A glutamate sits among the largely hydrophobic side chains of this site, an acid in otherwise greasy surroundings. It belongs to the target, a fumarate lyase N-terminal domain-containing protein from a Chloroflexota bacterium. All structures and effects described here were computed, with the binding interface assessed in predicted models, and none was measured.

Target sequence: MIERYSRPQMKKIWSDENKFDQWLKVEIAVCEAWAELGEIPREDVVKIRKAGYNLNRIAEFLKVTHHDMTAFLNSVAESIGEESRFIHLGLTSPDILPTEIFLLASASL

Starting binder, a 90-residue minibinder: MHHEDEEEWEKEELEEMIKEEREEKMELVANFRDYVEWRAESFENMAIRAARDGDGDGEKGVERIKKVVRLIIKKVEKLLEEQMEEIMNQ

Backbone model:
């Protein structure tokens, strides 16, 4: 059991945080743009601005998604409440849960 | 004599640190660009799906979604330019 991180391991952690911090800025900007267009309520954007991510959760999601950007977004969605429904806008998940999302969209019509 | 050797060693270590920092910045910029491009593709795919699912909104629905997606992409690309400049100027 490693009780402390080596210098290369700490450098990797900080490099990942720098990367994901930038990706998070993109996601918040996306949501703010949707709010300007009236597609996301401003009260939800306020909550989305408080979103974060967790490196351990991203690593866990990566084992399933095999795709770091999707794993990151799943971690972001976990960091907030029901407003997380806006985090996956534009993403395709053809094999995971199209039925539940489809039912919700159909009901709102 | 030993003093001169220490100065040369310190100079070489500094050059190595500068090279390492530059490589880290270049990697961060590349990763950021890749993420933005991936998200742009995801929104383009959203527009395509909307065209298939349009209920009486066929070609008009696609055009509406395409306009919205283009606006989102422009805003995200602007953010990309700003953040890339900040990264390179650190």
């Amino acid at each position: 059991m490693i009780e402390r991180y080596s210098r290369p391991q700490m450098k990797k952690i900080w490099s990942d945080e720098n990367k994901f911090d930038q990706w998070l800025k993109v996601e918040i900007a996306v949501c703010e743009a949707w709010a300007e267009l009236g597609e996301i309520p401003r009260e939800d954007v306020v909550k989305i601005r408080k979103a974060g991510y967790n490196l351990n959760r991203i690593a866990e999601f990566l084992k399933v998604t095999h795709h770091d950007m999707t794993a990151f977004l799943n971690s972001v969605a976990e960091s907030i409440g029901e407003e997380s429904r806006f985090i996956h806008l534009g993403l395709t998940s053809p094999d995971i849960l199209p039925t539940e999302i489809f039912l919700l969209a159909s009901a709102s019509l | 004599m030993h003093h001169e050797d220490e100065e040369e060693w310190e100079k070489e270590e500094l050059e190595e640190m500068i090279k390492e920092e530059r490589e880290e910045k270049m990697e961060l910029v590349a990763n950021f660009r890749d993420y933005v491009e991936w998200r742009a593709e995801s929104f383009e795919n959203m527009a395509i799906r909307a065209a298939r699912d349009g209920d009486g909104d066929g070609e008009k629905g696609v055009e509406r979604i395409k306009k919205v997606v283009r606006l989102i992409i422009k805003k995200v690309e602007k953010l990309l330019e700003e953040q890339m400049e900040e990264i390179m100027n650190q």

That glutamate, the target's Glu27, faced the binder's first helix, which also reached a target loop spanning Leu89 to Thr92. The binder's second helix lay along the target helix running from Lys25 to Leu37. Each variant was built on the working design, the best one so far, and compared with it.

The first variant was Arg39Met + Ile87Val. In the binder's first helix, Arg39 formed a salt bridge with target Glu27 and a hydrogen bond to the backbone of target Leu89; binder Ile87 had no steady contact. Given these edits, the binder was predicted to bind far worse, and no reliable complex emerged. Methionine can supply neither the charge nor that hydrogen bond, a likely cause, though the edits were not separated.

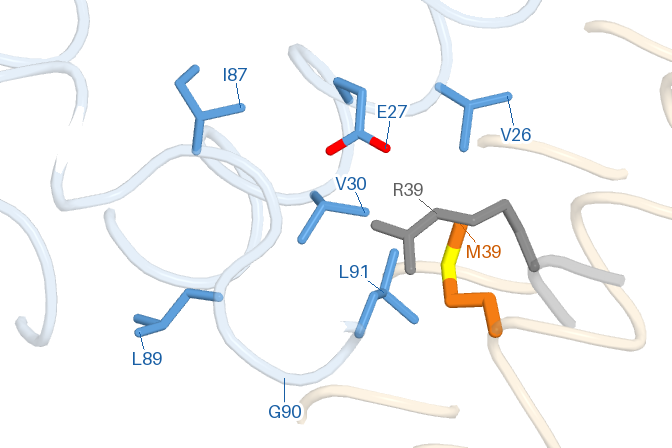
Arg39Met near target Glu27 and Leu89, with the old side chain gray, the new one orange and target residues blue. Dashes in these pictures mark polar contacts in a single prediction; the text goes by what most predictions agree on, which may be fewer bonds.

Asn31Ser + Tyr35Met also altered the first helix. Asn31 rested against target Lys19, while Tyr35 nestled among target Trp23, Val26, Met69 and Phe72 and hydrogen-bonded to Glu27. Predicted binding fell steeply, and the model could not place the binder with confidence. Tyrosine offers a ring for a hydrophobic pocket and a hydroxyl for the acid beside it, so its loss is the likelier explanation.

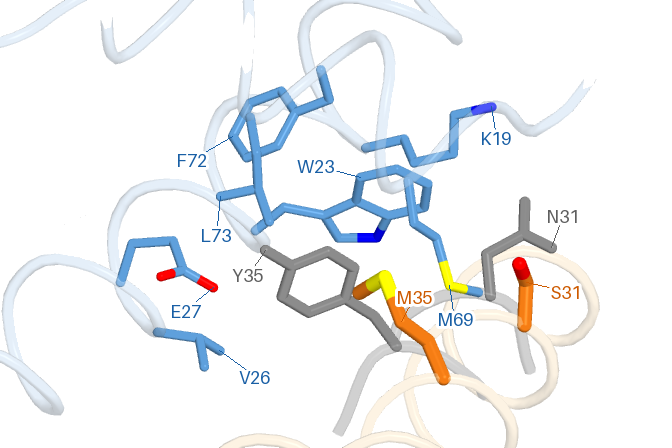
Tyr35Met and Asn31Ser, laid onto the earlier pose, with target Lys19, Trp23, Glu27 and Phe72.

Glu20Gln + Leu71Ile changed a residue in each helix, neither in steady contact with the target. Swapped into the working design, the pair boosted predicted binding and was kept. Gln20 stayed clear, but Ile71 now met target Ala33 and Glu36. Its branched side chain may have fitted that helix more snugly, although a contribution from Gln20 cannot be excluded.

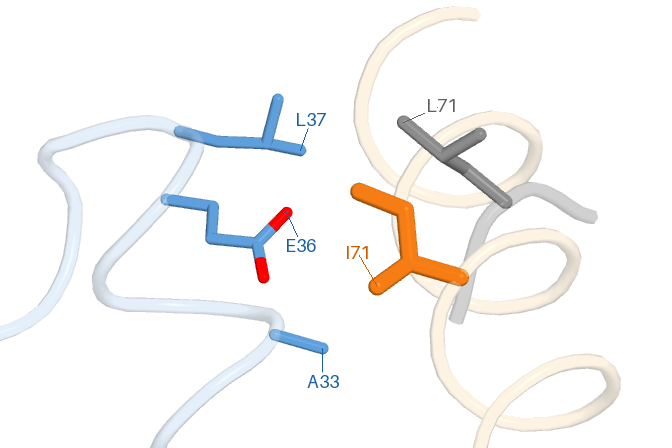
Leu71Ile beside target Ala33, Glu36 and Leu37.

Next came Trp38Val + Arg64Lys + Lys67Tyr. The first helix's Trp38 lay against target His67, Met69, Leu73 and Leu91. In the second, Arg64 paired with target Glu39 and hydrogen-bonded to the backbone of Leu37, a residue that binder Lys67 also touched. This variant performed worse than the working design in the predictions. Val38 reached only Met69, Lys64 kept just the salt bridge, and Tyr67 still met Leu37. Valine was probably too small to cover the tryptophan's patch, and the lost hydrogen bond may have added to the cost.

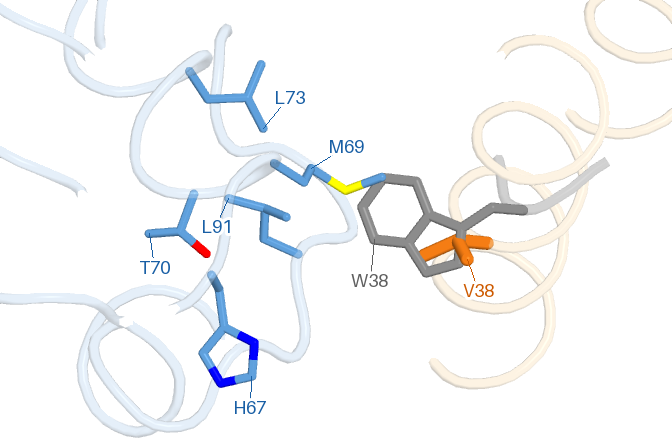
Trp38Val with target His67, Met69, Leu73 and Leu91.

Arg39Tyr + Ser42Leu replaced the arginine paired with target Glu27 and the serine lying against target Gly90. The binder was expected to bind much more weakly. Tyr39 made plenty of contacts, including hydrogen bonds to target Glu27 and His88, and Leu42 met Leu91. But the salt bridge was gone, the binder shifted, and its Trp38 and Phe43 lost some of their packing. Apparently, new contacts could not make up for a lost charge pair and a disturbed fit.

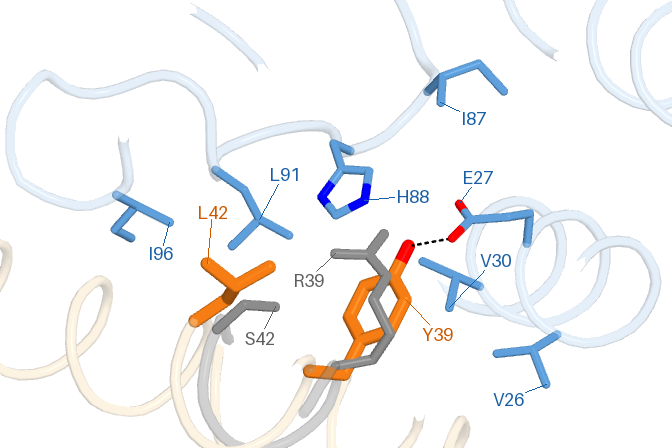
Arg39Tyr and Ser42Leu among target Val26, Glu27, His88 and Leu91.

Further along the first helix came Phe43Tyr + Met46Arg. Phe43 sat among target Val30, Trp34, Leu89 and Gly90, and Met46 also touched Gly90. Computed binding went down. Both new residues kept those partners, but the pose moved and binder Val76 left target Val26. Adding a hydroxyl and a charge at a mostly nonpolar patch may have been unfavorable.

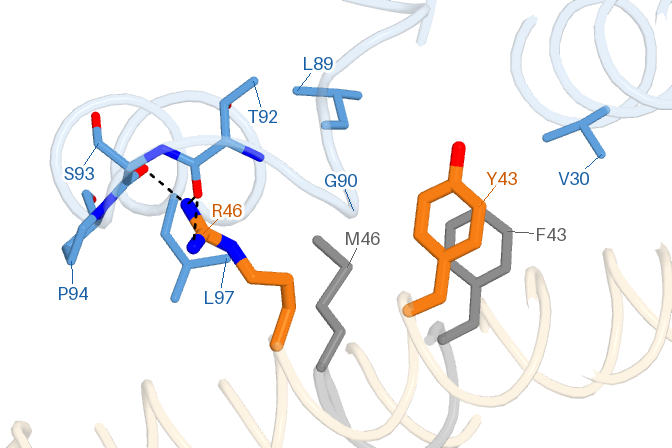
Phe43Tyr and Met46Arg near target Val30, Leu89, Gly90 and Thr92.

In Asn31Asp + Arg49His, the old residues touched target Lys19 and Thr92, respectively. The change impaired modelled binding. Asp31 stayed on Lys19, whereas His49 made no steady contact and binder Ser42 slipped off target Gly90. The shorter histidine probably could not reach the loop.

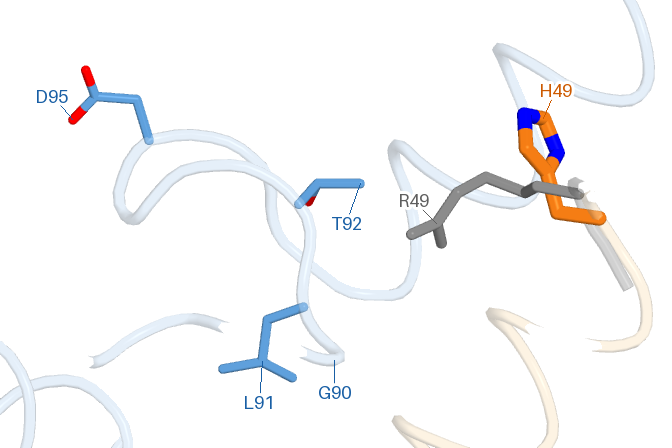
Arg49His near target Gly90, Leu91 and Thr92.

Lys60Tyr + Ile65Thr + Val68Ala lay in the second helix. Lys60 had no steady contact, Ile65 grazed target Trp34, and Val68 sat against target Ala33, Trp34 and Leu37. The variant outperformed the working design in the predictions and replaced it. Tyr60 and Thr65 made no steady contact, and Ala68 touched only Trp34. Contacts alone do not explain the gain; perhaps smaller side chains let the helix settle more comfortably.

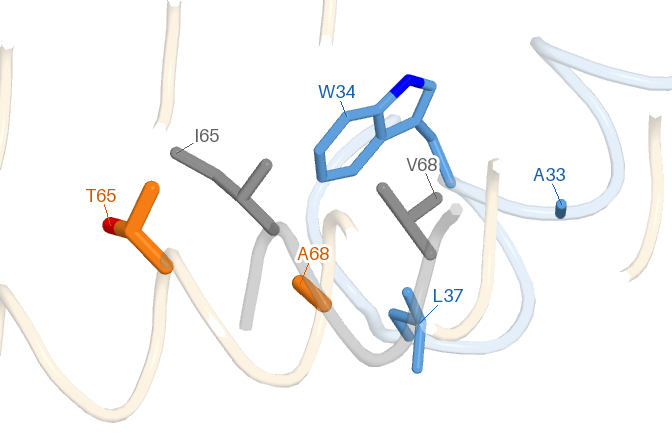
Val68Ala and Ile65Thr facing target Ala33, Trp34 and Leu37.

Leu28Phe + Val69Ser + Ile87Met involved both helices. Leu28 touched target Asn18 and Lys19, Val69 brushed target Trp34, and binder Ile87 by now met target Gln22. With these edits, the binder was predicted to bind far worse, leaving no trustworthy pose to inspect. Phenylalanine might have crowded the interface, or serine weakened the binder's own packing, but the cause remained unresolved.

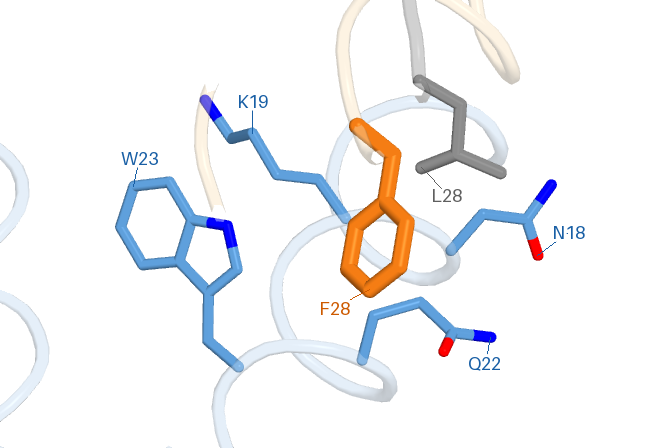
Leu28Phe, laid onto the earlier pose, with target Asn18, Lys19 and Gln22.

Glu24Arg + Tyr35Pro replaced a glutamate paired with target Lys11 and the tyrosine in the pocket beside target Glu27. Predicted binding dropped sharply, with no dependable docking. Either edit could account for this: arginine puts like charges together, while proline removes the ring and hydroxyl and tends to break a helix.

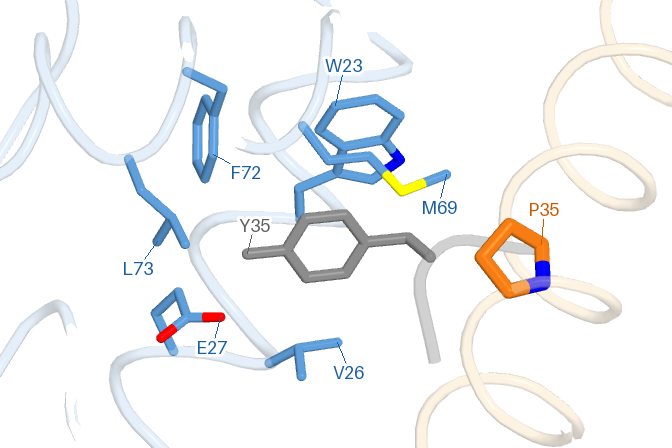
Tyr35Pro, laid onto the earlier pose, among target Trp23, Val26, Glu27 and Phe72.

Then came Asp34Ile + Phe43Tyr + Ile72Met. Asp34 skimmed target Met69, Phe43 occupied its patch by target Trp34, and the second helix's Ile72 contacted target Ala33, Trp34 and Leu37. The edits weakened computed binding. Ile34 still only skimmed Met69, Tyr43 lost Gly90, and Met72 traded its partners for target Val30. Binder Tyr35 also lost its packing against Glu27. Poorer fit at 43 or 72 seems plausible; tyrosine at 43 had now appeared in two weaker variants, though never alone.

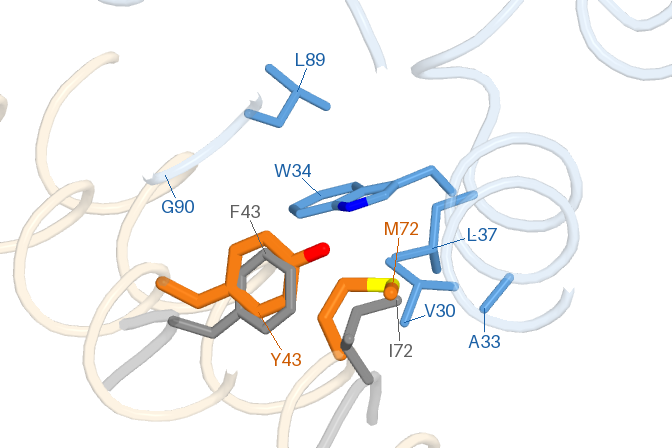
Phe43Tyr and Ile72Met with target Val30, Trp34, Leu37 and Leu89.

His2Asn + Phe32Leu changed a loop residue with no steady contact and a first-helix ring lying on target Gln22 and Val26. The variant was predicted to outperform the working design and was carried forward. Asn2 stayed clear and Leu32 kept only Gln22, but binder Val36 now met target Val26, and binder Gln83 hydrogen-bonded to the backbone of Gln22. The smaller leucine may have made room for these neighbors.

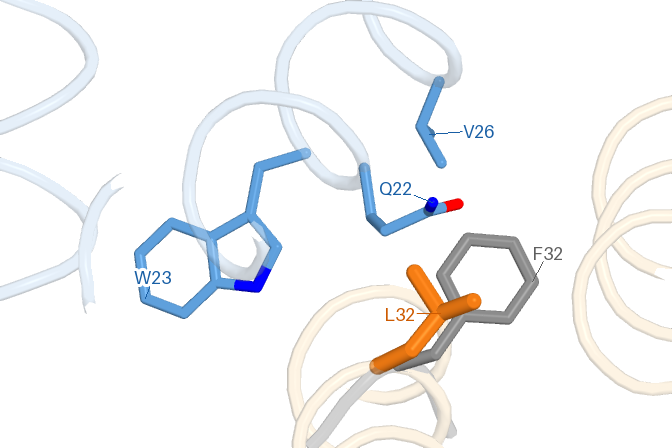
Phe32Leu beside target Gln22, Trp23 and Val26.

Val76Phe + Leu79Ile returned to the second helix, where Val76 lightly touched target Val26 and Val30, and Leu79 rested on Val26. So edited, the binder was expected to bind less well. Phe76 pressed against both valines and Ile79 added target Ala29, yet binder Arg39 lost a hydrogen bond to the backbone of target Ile87. Extra bulk here may have disturbed the fit nearby.

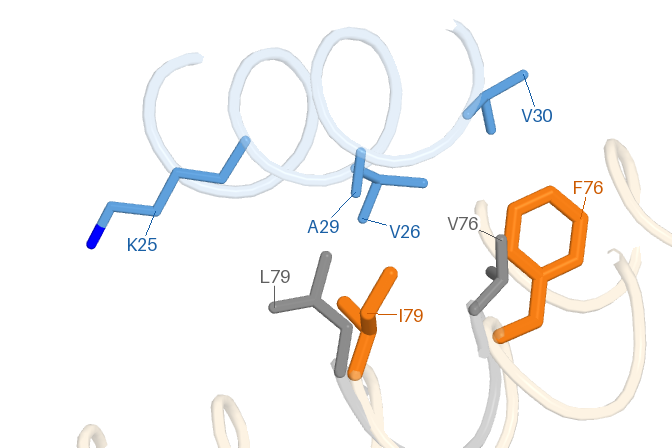
Leu79Ile and Val76Phe against target Val26, Ala29 and Val30.

In Glu21Met + Phe43Leu + Gln83Phe, Glu21 had no steady contact, Phe43 spanned target Val30, Trp34, Leu89 and Gly90, and the second helix's Gln83 hydrogen-bonded to target Gln22. Modelled binding declined. Met21 stayed clear, Leu43 retained only Leu89, and Phe83 hardly reached Gln22. Binder Ser42 exchanged packing on Gly90 for a backbone hydrogen bond. Reduced hydrophobic coverage and the loss of glutamine's hydrogen bonds probably both mattered.

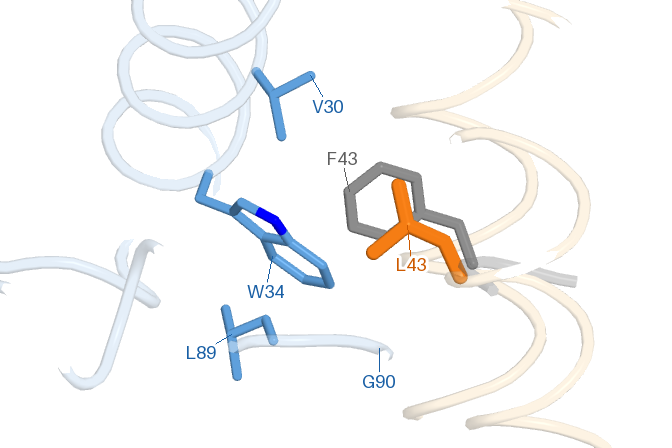
Phe43Leu with target Val30, Trp34, Leu89 and Gly90.

Ser42Met + Arg64Gln + Gln83Phe replaced the serine on target Gly90, an arginine now only grazing target Glu39, and the glutamine bonded to target Gln22. This combination lowered predicted binding. Met42 added target Leu91, Gln64 made no steady contact, and Phe83 lay on target Lys25 and Val26. Binder Glu86 gained a salt bridge to Lys25, but binder Trp38 lost target Thr70 and Phe43 lost Gly90. Methionine may have crowded the loop, and phenylalanine again could not supply glutamine's hydrogen bonds.

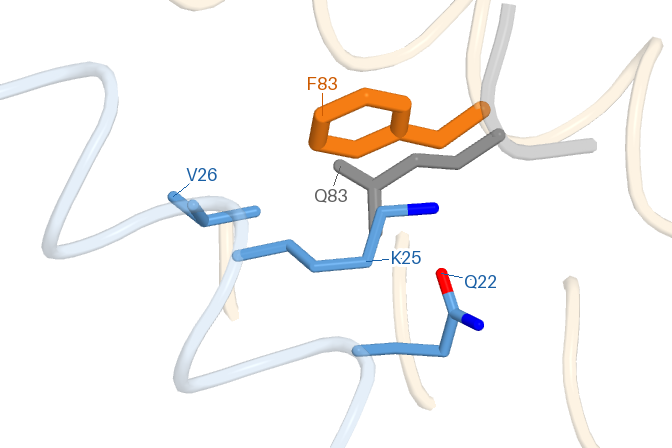
Gln83Phe near target Gln22, Lys25 and Val26.

Glu7Ser + Asn31Asp changed a first-helix residue with no steady contact and the asparagine on target Lys19. The variant performed on par with the working design in the predictions and was not adopted. Ser7 stayed clear, and Asp31 touched Lys19 without forming a salt bridge. Aspartate thus seemed tolerated, pointing to Arg49His as the likelier cause of the earlier decline, although the backgrounds differed.

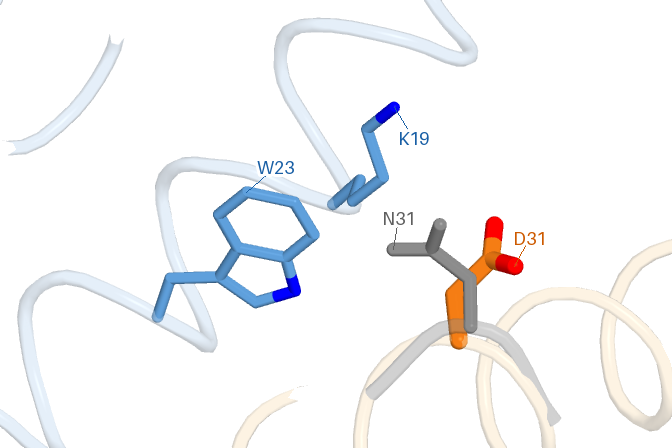
Asn31Asp beside target Lys19 and Trp23.

The best design overall carried His2Asn + Glu20Gln + Phe32Leu + Lys60Tyr + Ile65Thr + Val68Ala + Leu71Ile. It was predicted to bind far better than the start, with a confidently modelled interface.

Final binder: MNHEDEEEWEKEELEEMIKQEREEKMELVANLRDYVEWRAESFENMAIRAARDGDGDGEYGVERTKKAVRIIIKKVEKLLEEQMEEIMNQ

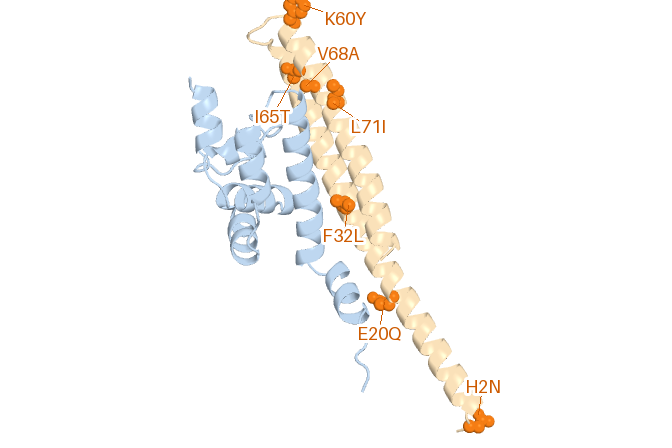
The final complex, with the target pale blue, the binder pale orange and side chains that differ from the start as orange spheres.

For this target, the predictions favored a first helix with Tyr35 and Arg39 meeting target Glu27, one through a hydroxyl and the other through a positive charge. Around them, they favored broad aromatic side chains: Trp38 over target Met69 and Leu73, and Phe43 between target Trp34 and Leu89. Small Ser42 and nonpolar Met46 suited the loop at target Gly90, while Leu28, Leu32 and the hydrogen-bonding Gln83 gathered around target Gln22. On the second helix, the favored design set modest aliphatic residues, Ala68, Ile71, Ile72 and Leu79, against the target helix, with Lys75 pairing with target Glu36.

Since the edits always came in groups, these preferences remain inferences. The predictions argued against replacing binder Tyr35 or Arg39, shrinking the rings at 38 or 43, adding polarity at 43 or 46, shortening Arg49, adding bulk at 42 or 76, and giving up the hydrogen bonds at 83. They favored a close fit that preserved these anchors over simply making more contacts.